Interviewer: What surface does this antibody Fv cover on its target, a helix-turn-helix domain-containing protein from Bacteroidota?

The target sequence is MNDHLVEKFEKVLEFYFNDDEELQKGLPTVQNLADQLHISASYLSDMLRSLTGLNTQQHIHNRFIETAKGILSTTDLSVSEIAYHMGFDYPQSFTRLFKSKTNQTPLEFRHSFN

The starting design is VH: QVQLQQSGAELVRPGTSVKISCKASGYTFSFIIWGWVKQRPGHGLEWIGDIAAEISETNYNEKFKGKATLTADTSSSTAYMQLSSLTSEDSAVYFCATIDPRSQYWGQGTTLTVSS VL: DIQMTQSSSSFSVSLGDRTTITCKASEDISRLLAWFQQKPGNAPRLLISGHGRLQTGVPSRFSGSGSGKDYTLSITSLQTEDVATYYCQQTKSDNFTFGGGTKLEIK

Predicted starting complex, target first:
Amino acid sequence: MNDHLVEKFEKVLEFYFNDDEELQKGLPTVQNLADQLHISASYLSDMLRSLTGLNTQQHIHNRFIETAKGILSTTDLSVSEIAYHMGFDYPQSFTRLFKSKTNQTPLEFRHSFN
Amino acid sequence: QVQLQQSGAELVRPGTSVKISCKASGYTFSFIIWGWVKQRPGHGLEWIGDIAAEISETNYNEKFKGKATLTADTSSSTAYMQLSSLTSEDSAVYFCATIDPRSQYWGQGTTLTVSS
Amino acid sequence: DIQMTQSSSSFSVSLGDRTTITCKASEDISRLLAWFQQKPGNAPRLLISGHGRLQTGVPSRFSGSGSGKDYTLSITSLQTEDVATYYCQQTKSDNFTFGGGTKLEIK
Repeated sequence: MNDHLVEKFEKVLEFYFNDDEELQKGLPTVQNLADQLHISASYLSDMLRSLTGLNTQQHIHNRFIETAKGILSTTDLSVSEIAYHMGFDYPQSFTRLFKSKTNQTPLEFRHSFN
Repeated sequence: QVQLQQSGAELVRPGTSVKISCKASGYTFSFIIWGWVKQRPGHGLEWIGDIAAEISETNYNEKFKGKATLTADTSSSTAYMQLSSLTSEDSAVYFCATIDPRSQYWGQGTTLTVSS
Repeated sequence: DIQMTQSSSSFSVSLGDRTTITCKASEDISRLLAWFQQKPGNAPRLLISGHGRLQTGVPSRFSGSGSGKDYTLSITSLQTEDVATYYCQQTKSDNFTFGGGTKLEIK
């Protein structure tokens, strides 16, 4: 039964974002997650879309945003330090991805959070 | 396997414009930042600028403002750099690169020759 | 702009020896530094990012270190395929800047 696939996916995704060594290698790819679950990337994305309304990449980006917002709101780390911690070679790549998903910069988010 | 393929070498006259293309294939990331680098013979590397087409943001090195125009077509995974008002100083090899959270890929380079 | 200086433009090293290449930034770049290798006729190849993060497929004889303004690329047990020009790049600011390059030659 594939009813537990979403639960397994969430645990695998959580590992990639909670383990500092894995996070510093960069965000997981759809292929990384599919390999860990022993299924094809297309099957994983189809299953997630059917069960959650989002494909695998959208889940990765949502978890990225949640993780980044958590660091922004609970620490004084600079945007460059956060980008480095999350495996971005270029801080502006972090800022641009964050802005693409939230419509605001990391600093704007931090200031709005107060 | 990610590969970046640039358009072929160009031989052009001063005062004209040229458009260099860079097509990515094999990538699985939906958000791409494209960078462009200039290298003249015997010189080092210069960053020209970069574009994040998904959010319509472009950053230019001040030295290249007015010289380079960066665009991208996300549906074809292709980035473009237009160089205008060409002079002999624009003769160089131009590279495109992608900057994504996991890795960085480079095109093979496009040689531009501006002959008088 | 953050200026990046590589003090040596070239030097010669024997096969099998250890070599270091230095790079100095005009201001603190918080370890946001990349090292590139470029062979004639080829695109630059990213070796190390974040001052010490070795890229996939890069031999372990390459390593990076440093902090603040001062950074070093080390190559142990030099091989013939390591003959190239090496560039540092700061990635802290939006206007990325490269060092002038250091050409590595075999004696």

Designer: Mainly the G87 to Y90 loop and its flanking helices, from Y84 to S100, with an edge around Q24 to N32. Binder residues carry VH or VL, bare ones are the target's, and numbering is sequential along each chain. Every structure and outcome here is computed, not measured.

Interviewer: What do VH A52V and VH I99T together do to target engagement?

Designer: Engagement is predicted to weaken. VH V52 in CDR-H2 still meets R96, and VH T99 in CDR-H3 still meets Y90, but VH I55 leaves R96 and VH R102 loses its bonds to the G26 and L27 backbone. Added bulk or a more polar neighbour for Y90 could be responsible.

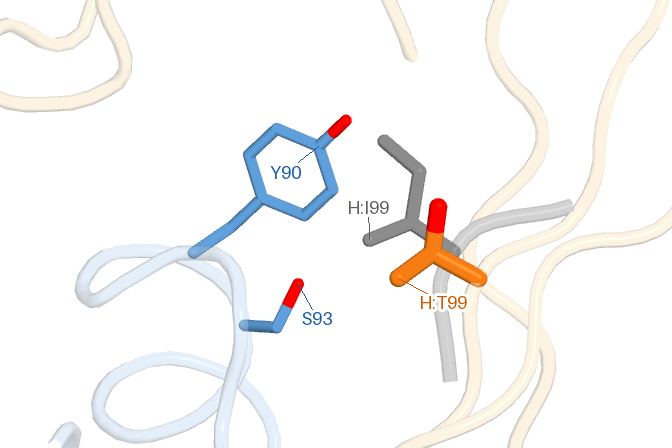
VH I99T near Y90 and S93, with the old binder laid onto the new pose, the old side chain gray, the new orange and target residues blue. The close-ups each come from a single predicted structure, whose polar contacts are dashed; only those that persist from model to model count as bonds in the text.

Interviewer: What does VL T91S do to the interaction?

Designer: Nothing notable in the model. Serine at this CDR-L3 position keeps both the hydrogen bond to the D89 backbone and the Y90 contact, so the methyl seems dispensable. The starting design remains the current lead.

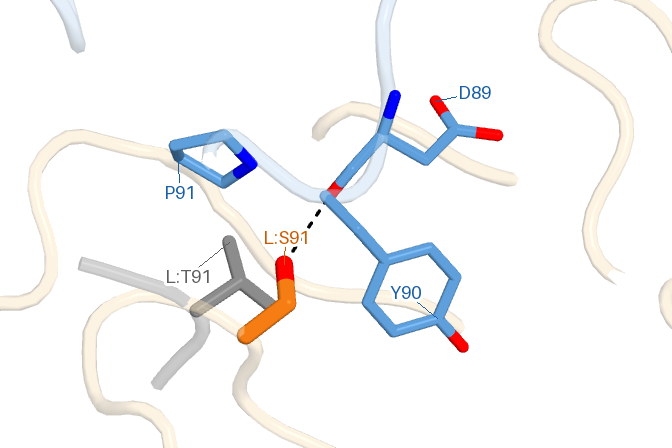
VL T91S beside D89, Y90 and P91.

Interviewer: Do VH I55W and VL G50W weaken or strengthen the association?

Designer: They are predicted to weaken it, and no reliable pose emerges. VH I55 normally rests against R96 and S100, while VL G50 in CDR-L2 grazes Y84. Either tryptophan might be too bulky.

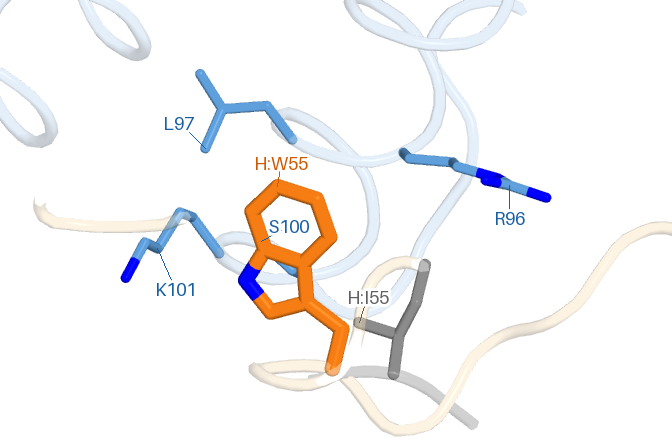
VH I55W with R96, L97, S100 and K101.

Interviewer: After VH D50N and VH I99L, does the binder attach better?

Designer: No, it is expected to attach less well. The replacements remove the charge pairing VH D50 with R96 and reshape a side chain against Y90. The pose is too uncertain to show new contacts or assign blame.

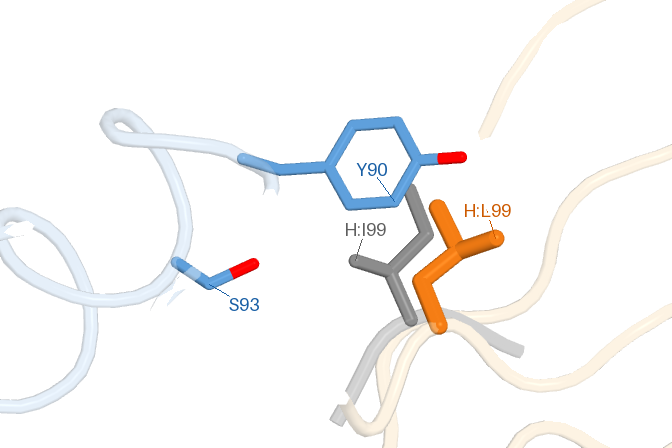
VH I99L with Y90 and S93.

Interviewer: Does VH F29L strengthen binding?

Designer: Yes, predicted binding strengthens, and this becomes the current lead. The CDR-H1 phenylalanine has no steady contact and leucine only brushes Q57, so the benefit is probably indirect. VH P101 gains a backbone bond with D89, VH Q104 reaches Y90 and VL D94 bonds to Q92, although VH R102 withdraws from L27 and P28.

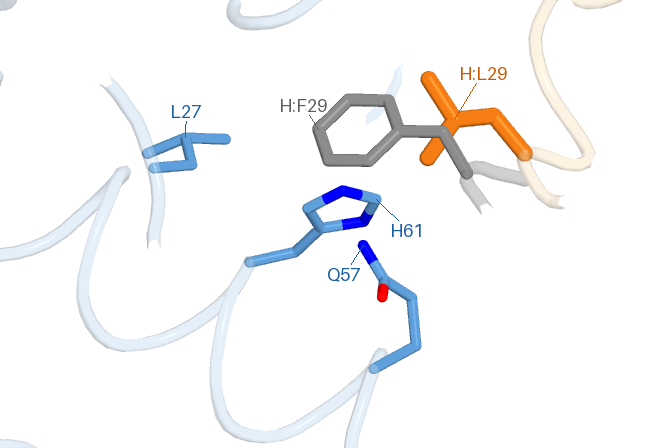
VH F29L with L27, Q57 and H61.

Interviewer: What follows for engagement from VH I55E and VH P101K?

Designer: Probably much weaker engagement. VH E55 keeps S100 but loses R96 and K99, while VH F31 and VH E57 also let go of R96. VH K101 retains proline's F88 and D89 contacts and adds L27. Nonpolar packing along R96 may matter more than extra negative charge, though losing proline's rigidity could also hurt.

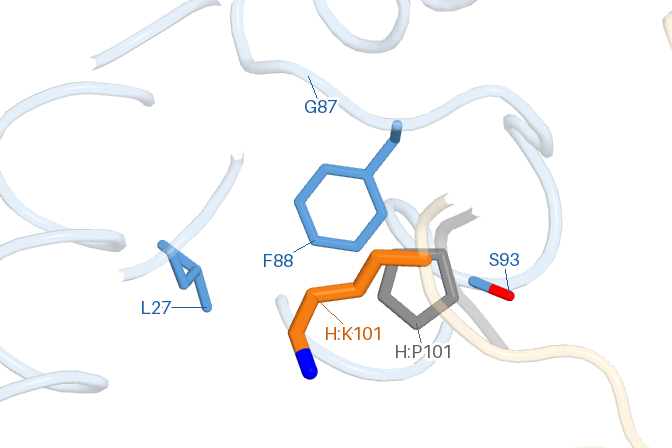
VH P101K with L27, G87, F88 and S93.

Interviewer: How do VH I51L and VH S103M affect the interaction?

Designer: They loosen it in the model. VH position 51 has no steady contact either way, methionine loses serine's faint touch on Y90, and VH Q104 leaves that ring too. VL gains bonds to Q24, Y84 and D89, so contacts explain this only partly.

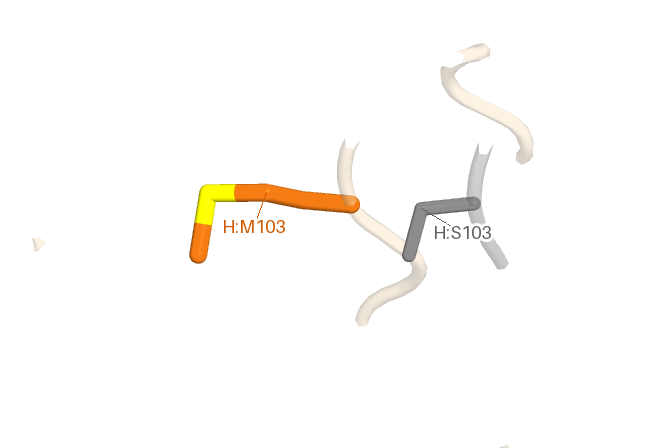
VH S103M, with the old binder laid onto the new pose and no target residue near enough to draw.

Interviewer: Is the association weaker or stronger with VH I33F and VH R102H?

Designer: Far weaker, by prediction. VH F33 in CDR-H1 keeps R96 but trades S93 for Q92, and VH H102 shifts from K25, G26 and G87 to L27 and T29. The VH P101 bond to D89 and VH Q104 packing on Y90 vanish, suggesting that one or both rings displace CDR-H3.

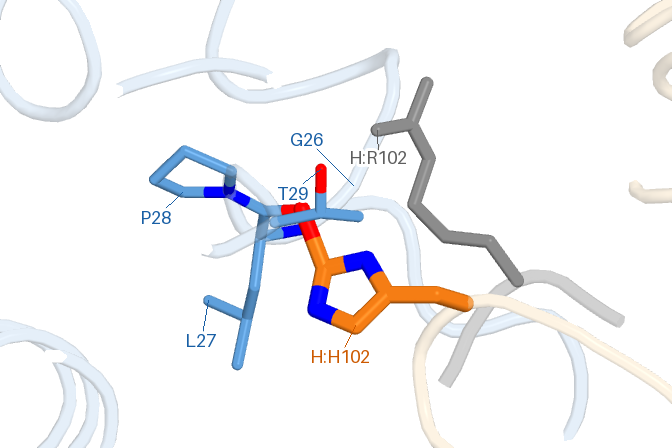
VH R102H with G26, L27, P28 and T29, the old binder laid onto the new pose.

Interviewer: Does the variant with VH E57D and VH Q104M attach better?

Designer: Yes, it is predicted to, and both enter the current lead. The shorter acid in CDR-H2 keeps the R96 salt bridge and gives up K99. Methionine loses glutamine's hydrogen bond to Y90 but still lies against it, plausibly suiting the aromatic ring. VH P101 adds a backbone bond with Y90, and VH D50 bonds to Q92. Neither replacement can be credited alone.

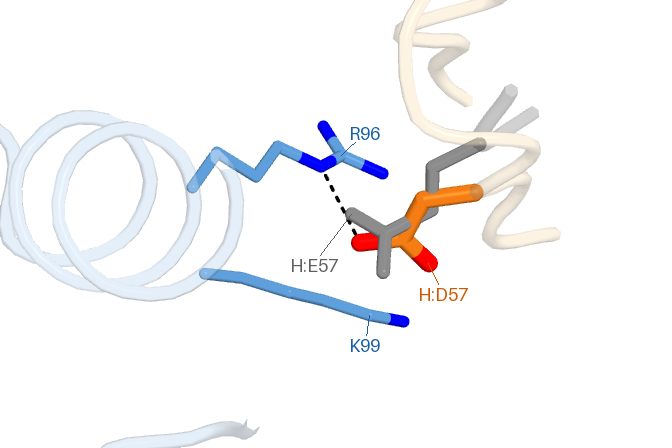
VH E57D with R96 and K99.

Interviewer: Do VH R102Y and VL G50R strengthen binding?

Designer: No, computed binding gets weaker. VL R50 forms a salt bridge with D89 and bonds to the Q24 and Y84 backbone. However, VH Y102 moves from K25, G87 and D89 to G26 and L27, and VH P101 loses its Y90 bond. Those losses may outweigh the new charge pair.

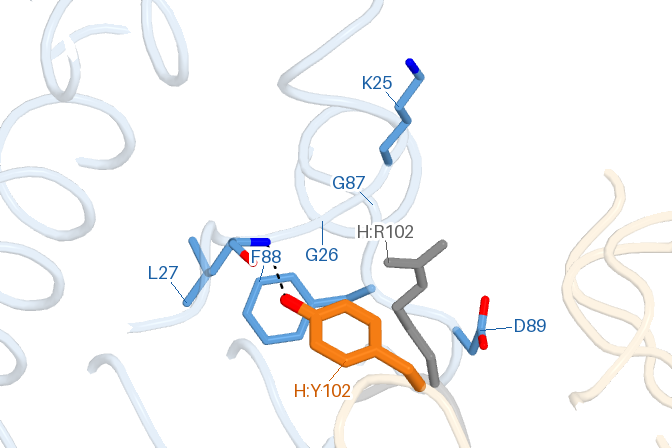
VH R102Y with K25, G26, L27 and G87 to D89.

Interviewer: What is the consequence of VL S49K for engagement?

Designer: Probably much weaker engagement. This framework serine hydrogen-bonds to D89. Lysine makes a salt bridge instead and reaches the G87 backbone, but VH P101 loses its bonds with both D89 and Y90. The long side chain seems to push the target loop away from CDR-H3.

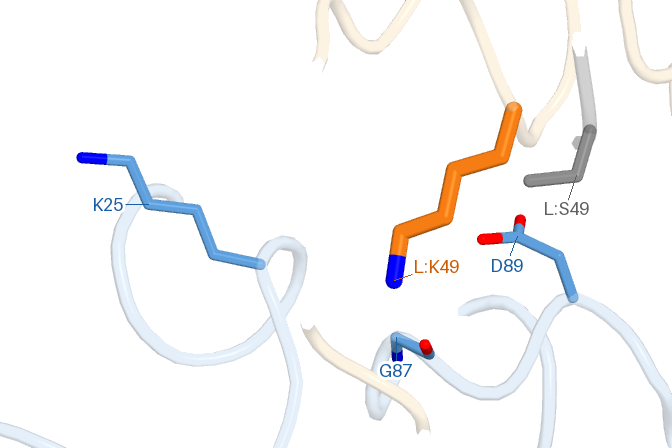
VL S49K with K25, G87 and D89.

Interviewer: What do VH R102K and VL H51I do to the interaction?

Designer: The modelled interaction holds, and the current lead stays. Lysine keeps the K25 backbone bond but sheds arginine's packing on K25, G87 and D89. In CDR-L2, VL H51's bond to Y84 goes, as does VL G50's, while VH D57 gains one to R96.

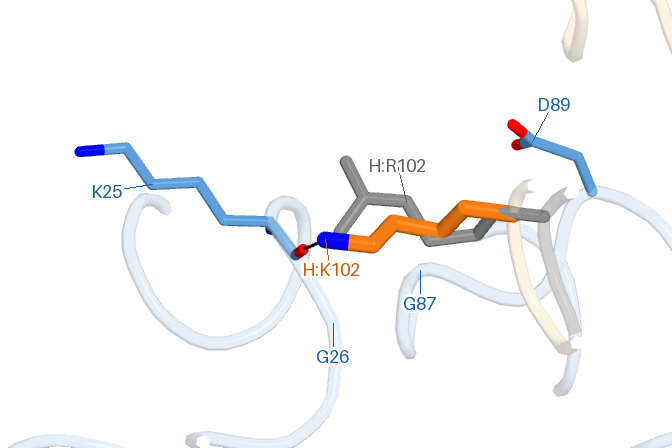
VH R102K with K25, G26, G87 and D89.

Interviewer: Does VH R102K alone weaken or strengthen the association?

Designer: Neither, by prediction, so it is not kept. Again the K25 bond survives without the packing. A flexible, positive side chain seems sufficient here, and the similar outcomes suggest VL H51I costs little.

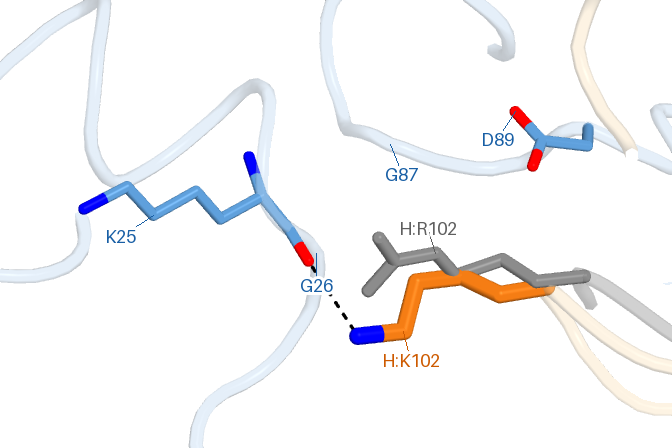
VH R102K as a single replacement, with K25, G26, G87 and D89.

Interviewer: With VH R102Y and VL F96P, does the binder attach better?

Designer: No, it is expected to attach far less well. Tyrosine again trades the K25 bond for one to L27. Proline in CDR-L3 loses phenylalanine's contact with Y90 and hardly reaches Q92, and the VH P101 bond to Y90 goes. Stripping an aromatic partner from Y90 is a plausible cost, though not isolated here.

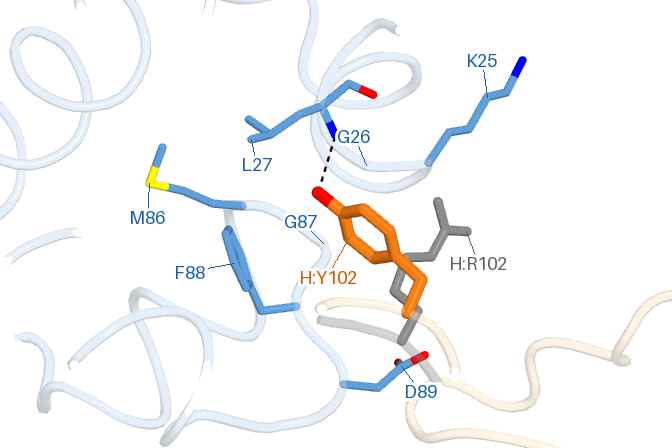
VH R102Y with K25 to L27 and M86 to D89.

Interviewer: Is binding stronger with VL L32A and VL F96Y?

Designer: No, predicted binding weakens. VL L32 in CDR-L1 spans S80, Y84, D89 and P91, whereas alanine reaches only Y84. VL Y96 preserves the Y90 and Q92 contacts, so the lost leucine packing is the likelier cause, although a hydroxyl penalty remains possible.

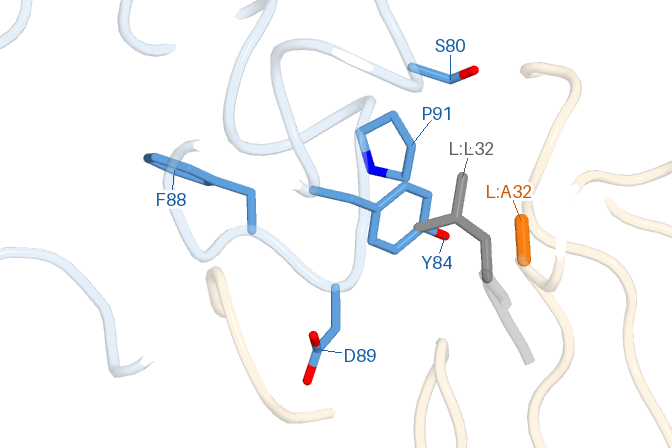
VL L32A with S80, Y84, F88, D89 and P91.

Interviewer: How does engagement respond to VH D50N with VL R31F?

Designer: It probably strengthens, and both join the current lead. VH N50 gives up the R96 salt bridge and Q92 hydrogen bond and simply rests against Q92, while VL D94 picks up R96. VL F31 in CDR-L1 replaces arginine against Y84, perhaps a better match for that ring. VH D50N also appears in the weaker variant with VH I99L, so its own contribution is unclear.

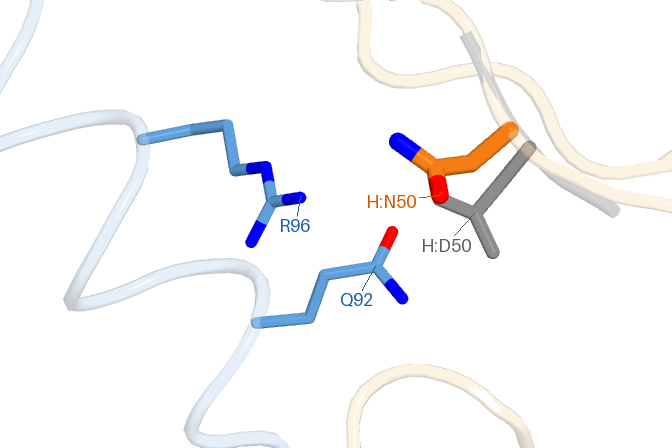
VH D50N with Q92 and R96.

Interviewer: What does VL S49N do to the interaction?

Designer: It loosens the modelled interaction. Asparagine keeps D89 and adds a bond and packing with Y90, yet VH P101 loses its Y90 backbone bond. As with lysine, something larger than serine appears to compete with CDR-H3.

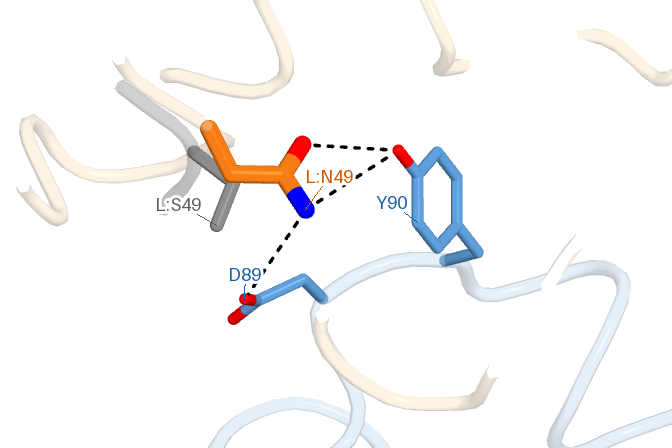
VL S49N with D89 and Y90.

Interviewer: Which design is best overall?

Designer: The one carrying VH F29L, VH D50N, VH E57D, VH Q104M and VL R31F. It has a confidently modelled interface and is predicted to bind far better than the start.

Its sequence is VH: QVQLQQSGAELVRPGTSVKISCKASGYTLSFIIWGWVKQRPGHGLEWIGNIAAEISDTNYNEKFKGKATLTADTSSSTAYMQLSSLTSEDSAVYFCATIDPRSMYWGQGTTLTVSS VL: DIQMTQSSSSFSVSLGDRTTITCKASEDISFLLAWFQQKPGNAPRLLISGHGRLQTGVPSRFSGSGSGKDYTLSITSLQTEDVATYYCQQTKSDNFTFGGGTKLEIK

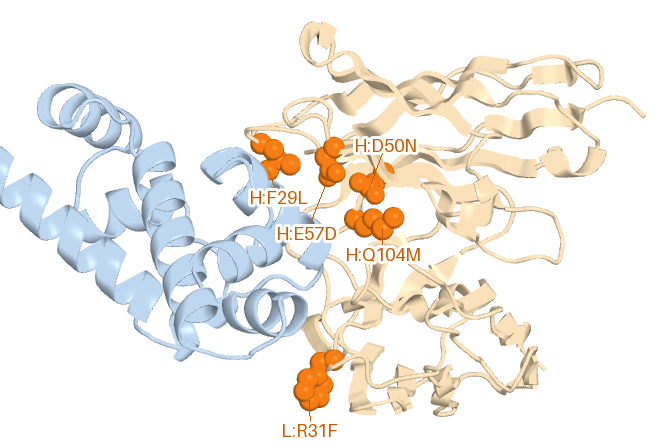
The final complex, with the target pale blue, the binder pale orange and side chains that differ from the start as orange spheres.

Interviewer: What does this target want from a binder?

Designer: The predictions favor a close fit around D89 and Y90: backbone bonds from VH P101, a small serine at VL 49, a hydroxyl at VL 91, and nonpolar packing from VH I99, VH M104 and VL F96. Y84 appears to suit hydrophobic neighbours at VL 31 and VL 32. R96 is best met by VH F31, VH I33 and VH I55, with acids at VH 57 and VL 94. VH 102 takes arginine or lysine to reach the K25 backbone.

They disfavor enlarging VL 49, even for a salt bridge. On evidence from paired replacements only, they also discourage rings at VH 102, bulk at VH 33 or VL 50, tryptophan or glutamate at VH 55, and trimming VL L32 or VL F96.